Refining a nanobody against an SCP2 domain-containing protein

The target is an SCP2 domain-containing protein from Actinomycetota: MPQFLSPQWLTALNQAATQHPGLDDHQKPLTVGYRITDGPHWCIAFTPGAVQVLTDPTPDQDVWFITDRHTASQMAAGTLDPLAAIIDGSMTLGGDPRRLTENQAVADQLSSLLADVPQD

The starting nanobody, numbered sequentially rather than by an antibody scheme, is: QVQLQESGGGLVQAGGSLRLSCAASGSMDFILLMGWYRQAPGKQRELVAHSFFDGSTIYADSVKGRFTISRDNAKNTVYLQMNSLKPEDTAVYYCNALGMWGGEDAKLYWGQGTQVTVSS

All structures and effects on binding described here come from computed models of the complex, not from measurements.

The first candidate makes the swap F52L in the binder's CDR2 and is predicted to bind better than the starting design. F52 rests against target L83, whereas the smaller leucine has no steady partner in this model. Binder F30 meanwhile gains contact with target T101, so removing the ring may help CDR1 settle. This design becomes the current lead.

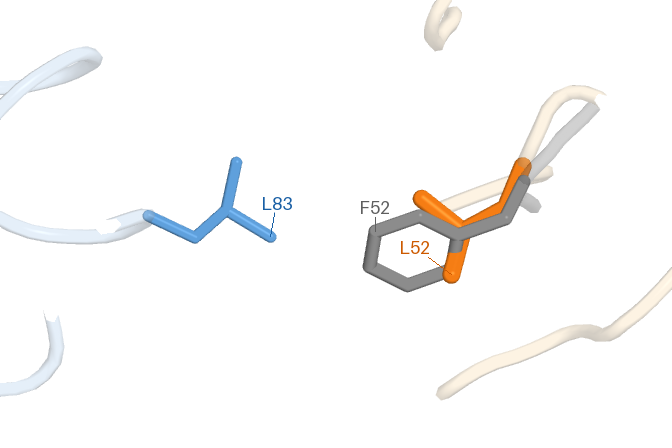
F52L beside target L83, with the old side chain gray, the new one orange and target residues blue. These views use one predicted model apiece and draw its polar contacts as dashes; some don't hold up in repeat predictions, and the text doesn't count them.

Adding L32F in CDR1 brings a large predicted loss. L32 only grazes target L93 and T101, and with phenylalanine the complex cannot be modelled reliably. The ring may not fit the interface as it stands, though there are no dependable contacts to confirm this. The current lead keeps L32.

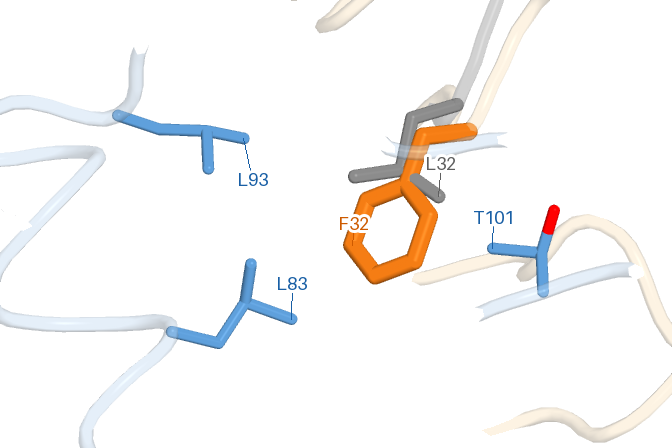
L32F with target L83, L93 and T101.

The CDR3 swap L108V gives a predicted gain. Leucine contacts target I87, while valine lies against both I86 and I87, suggesting that its compact, branched shape suits this hydrophobic helical patch. The gain comes even though binder D105 loses contact with target G95 and binder A106 loses its backbone hydrogen bond to that residue. V108 joins L52 in the current lead.

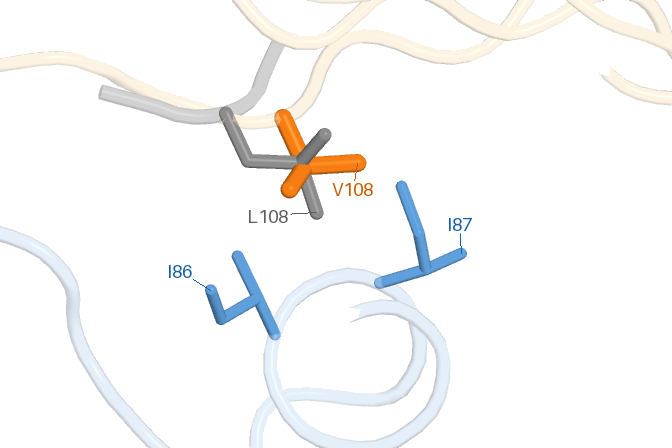
L108V with target I86 and I87.

With F53Q in CDR2, the next candidate is predicted to bind worse. F53 leans on target T101, but glutamine finds no lasting contact. Binder L32 picks up T101, while binder F30 loses target P97. A flexible amide seems a poor substitute for the broad face of a ring, and F53 stays.

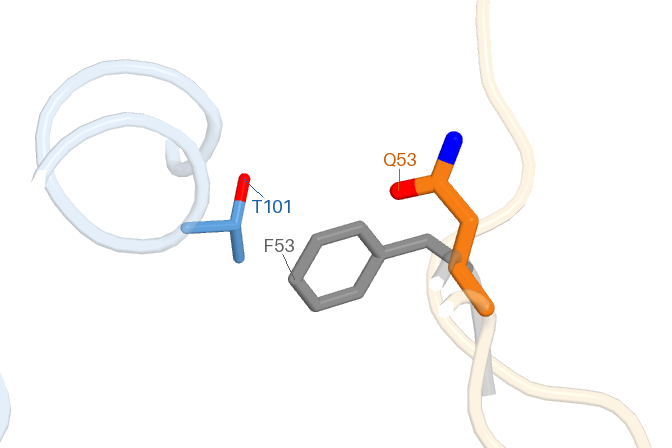
F53Q with target T101.

Combining L33W in CDR1 with L52P in CDR2 produces a large predicted loss. In the current lead, L33 touches target L83 and I87, and L52 now reaches L83 too. The candidate has no reliable placement on the target. Tryptophan could crowd the helix, or proline could distort CDR2, but their effects cannot be separated. Neither is kept.

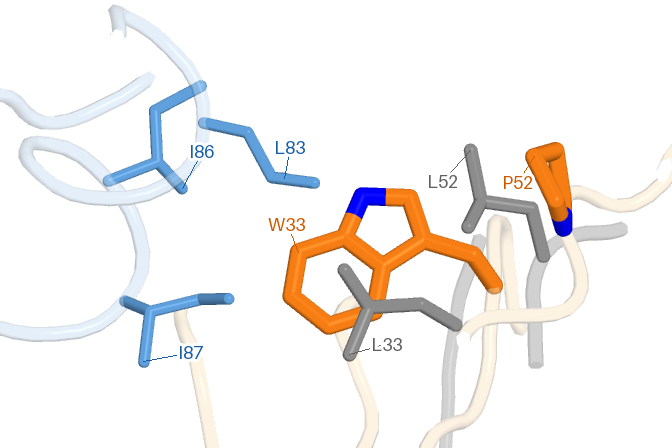
L33W and L52P with target L83, I86 and I87.

A106S, in CDR3, is predicted to bind worse. Alanine's methyl group sits against target L93 and P97. Serine keeps L93 and hydrogen bonds to its backbone, but gives up P97, and the binder shifts. New contacts form, including a hydrogen bond from binder D105 to target W64, while binder F53, M100 and V108 lose target T101, D96 and I86, respectively. The added bonds apparently do not repay the lost packing, and the swap is dropped.

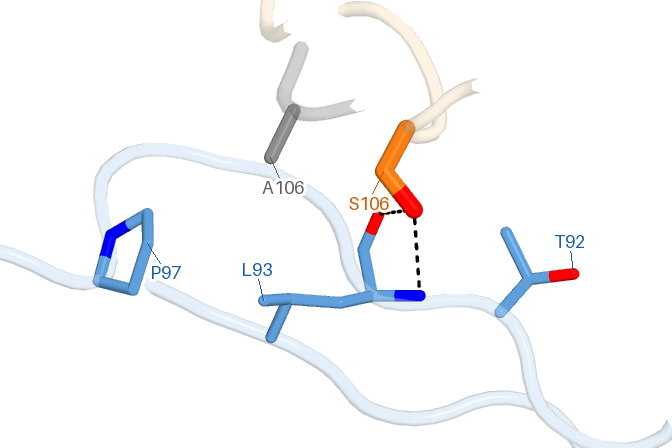
A106S with target T92, L93 and P97.

Shortening a CDR1 side chain with L32A leads to a predicted loss. Leucine's light touch on target L93 and T101 disappears, and nothing replaces it. Even this marginal contact may be useful, or leucine may support the shape of its own loop. The current lead is unchanged.

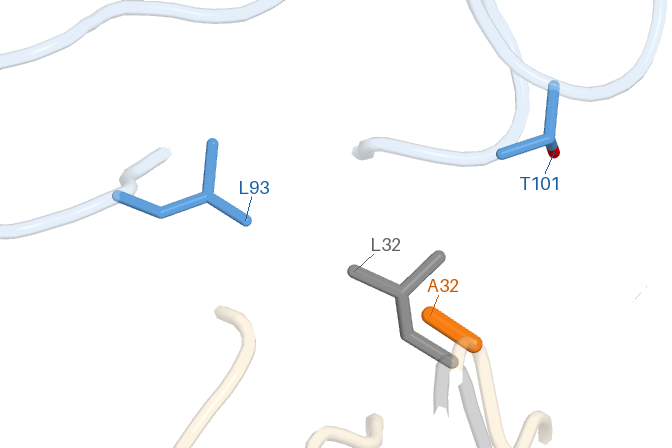
L32A with target L93 and T101.

The candidate carrying A106Y is predicted to bind worse. Tyrosine retains alanine's contacts with target L93 and P97, adds G94 and forms a backbone hydrogen bond with L93. Binder H50 and E104 also gain contacts. However, binder F30, L33 and M100 lose target P97, I87 and D96, respectively. Accommodating the ring seems to cost packing elsewhere, so A106 stays.

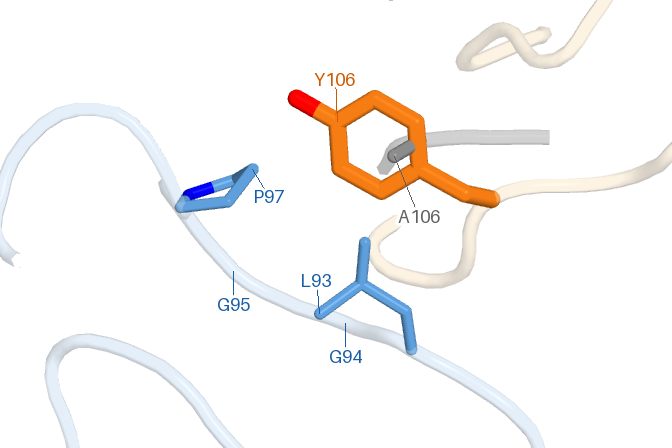
A106Y with target L93, G94, G95 and P97.

For L33F in CDR1, the result is a predicted loss. Both side chains contact target L83 and I87, and binder H50 even gains contact with L83, so the contacts do not explain the result. Leucine may simply match the helical surface better than a rigid ring, and it is retained.

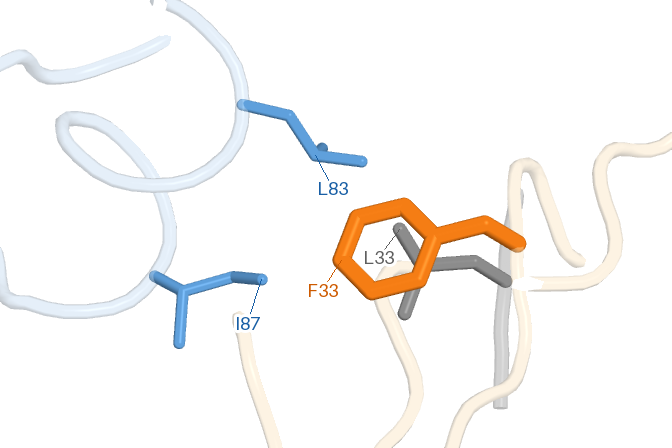
L33F with target L83 and I87.

The CDR3 swap D105E leaves predicted binding about the same. Aspartate brushes target W64 and G95, while the longer glutamate carries the same charge and rests on T92. Binder E104 and A106 gain backbone hydrogen bonds to target G95 and L93, but binder L33, F53 and M100 each lose some packing. These changes appear to cancel, and the current lead keeps D105.

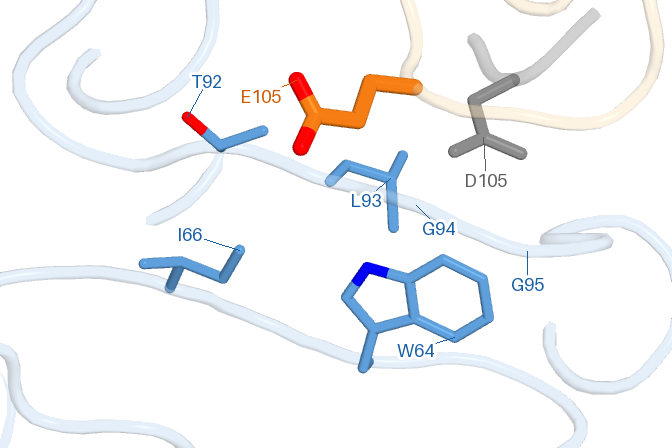
D105E with target W64, I66, T92, L93, G94 and G95.

Removing a side chain with A106G yields a predicted gain. Alanine's packing against target L93 and P97 gives way to a backbone hydrogen bond with L93. The binder shifts, bringing its L32, H50 and F53 against target P97, L83 and R98, respectively, while its M100 leaves target D96. Serine and tyrosine make the same backbone bond, so that bond alone cannot explain the gain. Glycine plausibly lets CDR3 approach the target strand with no side chain to accommodate. G106 enters the current lead.

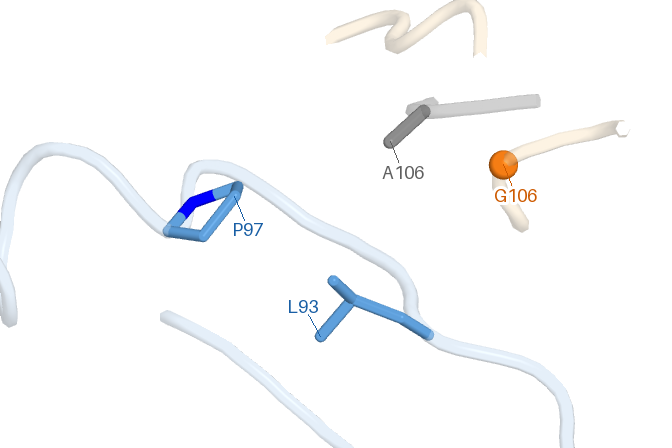
A106G with target L93 and P97.

At the same position, G106N is predicted to bind worse. Asparagine hydrogen bonds to the backbone of target L93 and G95 and contacts L93 and P97. Binder M100 regains target D96, but the contacts that binder L32, H50 and F53 acquired with glycine vanish. This supports the idea that a side chain here compromises the wider fit, and G106 stays.

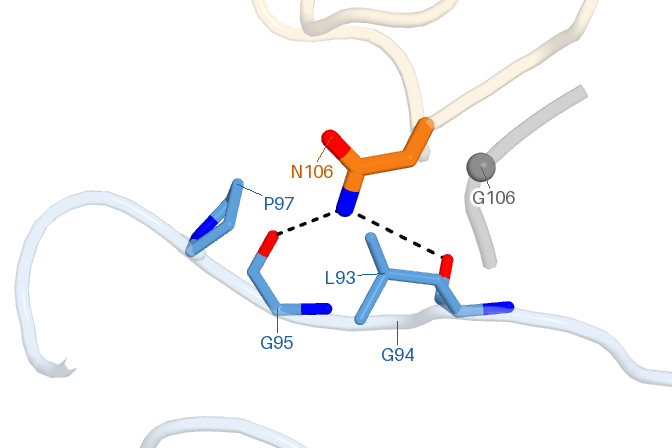
G106N with target L93, G94, G95 and P97.

Restoring the original residue through V108L causes a large predicted loss. Valine sits against target I86 and I87, whereas the leucine candidate yields no trustworthy bound model. Leucine is tolerated in the starting design, so the shifted interface may leave less room for it. The current lead retains valine.

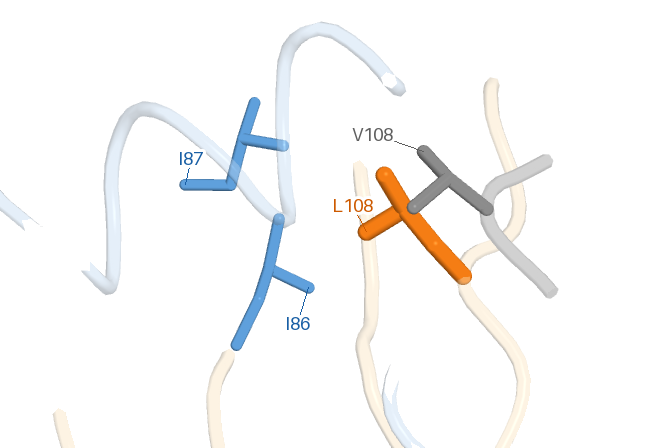
V108L with target I86 and I87.

The next candidate pairs L33W in CDR1 with G103L in CDR3 and is predicted to bind far worse. Beforehand, L33 contacts target L83 and I87, and G103 skims target W64 and G95. Afterward, the binder's position is uncertain. Both candidates containing W33 fare badly, consistent with limited room there, but neither isolates that swap. The pair is discarded.

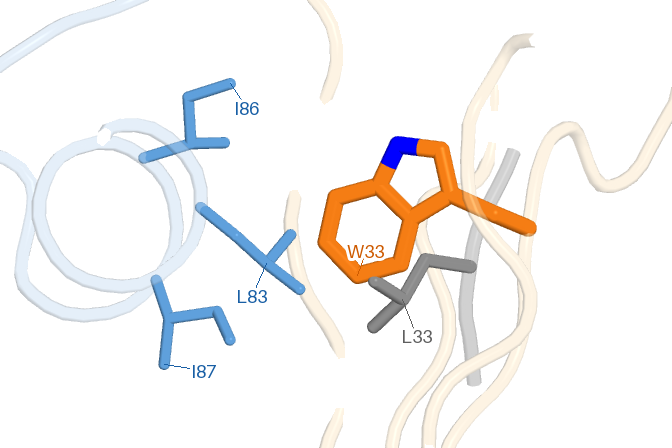
L33W with target L83, I86 and I87.

A large predicted loss follows L98M in CDR3. Leucine rests on target I86, and with methionine no dependable arrangement of the complex emerges. Both residues are hydrophobic, so leucine's branched shape may be what matters, either against the target or in supporting CDR3. L98 is kept.

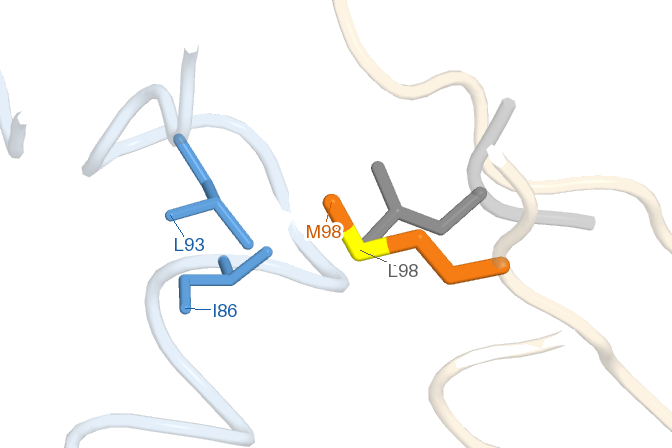
L98M with target I86 and L93.

With I58W in CDR2, predicted binding is essentially unchanged. Isoleucine only just reaches target L83, and tryptophan makes no consistent contact. The position probably lies at the rim, where extra bulk can point away from the target. The swap is not carried forward.

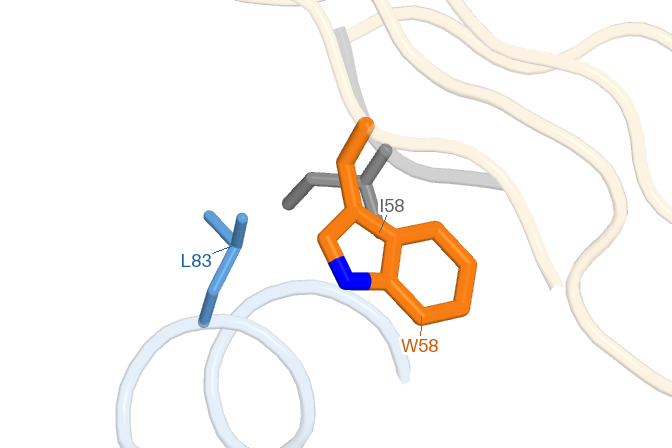
I58W with target L83.

Introducing D105P in CDR3 results in a predicted loss. In the current lead, D105 hydrogen bonds to target W64 and lies against T92. Proline touches both but lacks the hydrogen bond. Binder E104 also loses its backbone bond to target G95, and binder V108 loses target I86. Proline's constrained backbone may disturb the loop's alignment, so D105 remains.

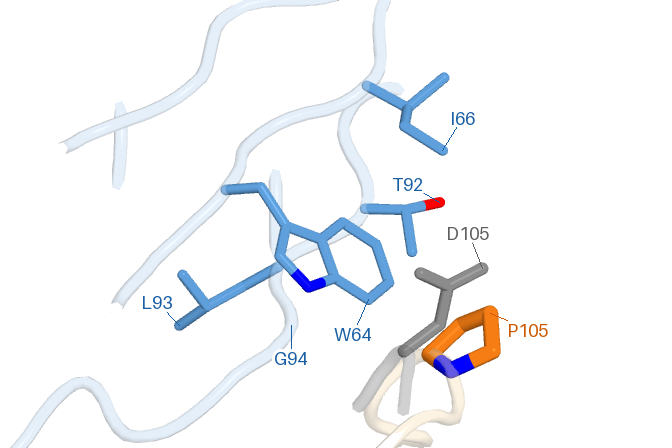
D105P with target W64, I66, T92, L93 and G94.

Together, L32F in CDR1 and F53Y in CDR2 are predicted to bind better. Where L32 contacts target P97, F32 spans L93, P97 and T101. Y53 preserves the contact of F53 with target R98, adds E102 and hydrogen bonds to T101 and E102, as suits a hydroxyl-bearing ring on a polar helical surface. L32F alone gives a large predicted loss in an earlier design, so its fit here may depend on Y53 or on the intervening swaps at 106 and 108. Neither new residue can take sole credit, and both enter the current lead.

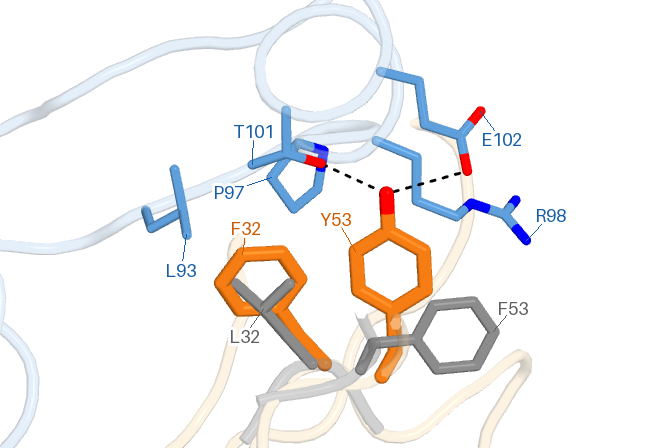
L32F and F53Y with target L93, P97, R98, T101 and E102.

Tried in this new background, D105P is again predicted to bind worse. Proline touches target W64, but aspartate's hydrogen bond to it and contact with target T92 are gone. The backbone bond between binder E104 and target G95 breaks once more, reinforcing the inference that proline disrupts this polar stretch. The swap is rejected.

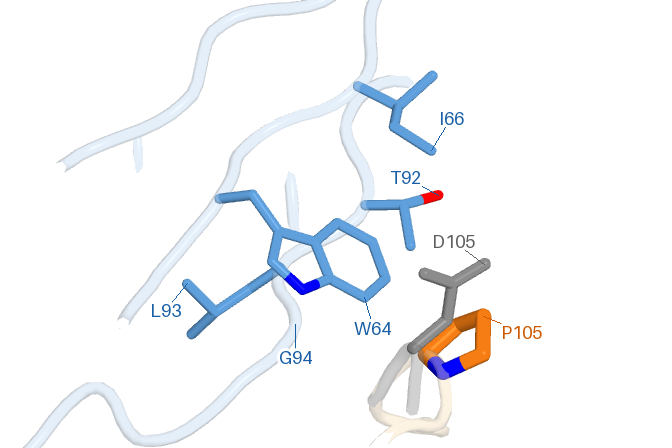
D105P with target W64, I66, T92, L93 and G94.

The best design overall carries L32F, F52L, F53Y, A106G and L108V. It has a confidently modelled interface and is predicted to bind far better than the starting nanobody. Its sequence is: QVQLQESGGGLVQAGGSLRLSCAASGSMDFIFLMGWYRQAPGKQRELVAHSLYDGSTIYADSVKGRFTISRDNAKNTVYLQMNSLKPEDTAVYYCNALGMWGGEDGKVYWGQGTQVTVSS

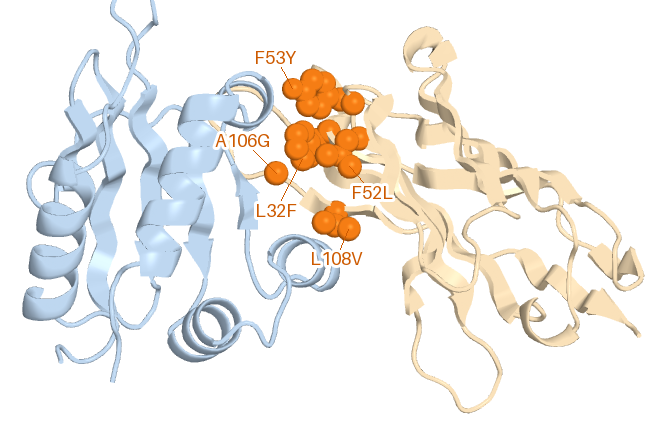
The final complex, with the target pale blue, the binder pale orange and side chains that differ from the start as orange spheres.

Against the target's hydrophobic helical patch of L83, I86 and I87, the predictions favor branched aliphatic side chains: leucine at binder positions 33 and 98 and valine at 108, supported by framework Y37 and W110. Around target L93 and P97, they favor hydrophobic cover from binder F30, F32 and M100, although F32 succeeds only in the company of the other retained swaps. Binder position 53 suits an aromatic ring, with tyrosine also offering hydrogen bonds to target T101 and E102. Leucine is preferred to phenylalanine at binder position 52, despite making no steady contact in the final model.

Along target T92 to G95, the predictions favor close backbone pairing with CDR3. Binder G106 and E104 bond to target L93 and G95, while an acidic residue suits binder position 105, where aspartate bonds to target W64. The binder features to avoid are a side chain at 106, proline at 105, an aromatic ring at 33, alanine at 32, glutamine at 53, methionine at 98 and leucine at 108. Extra contacts at one position are expected to help only when the rest of the interface still fits.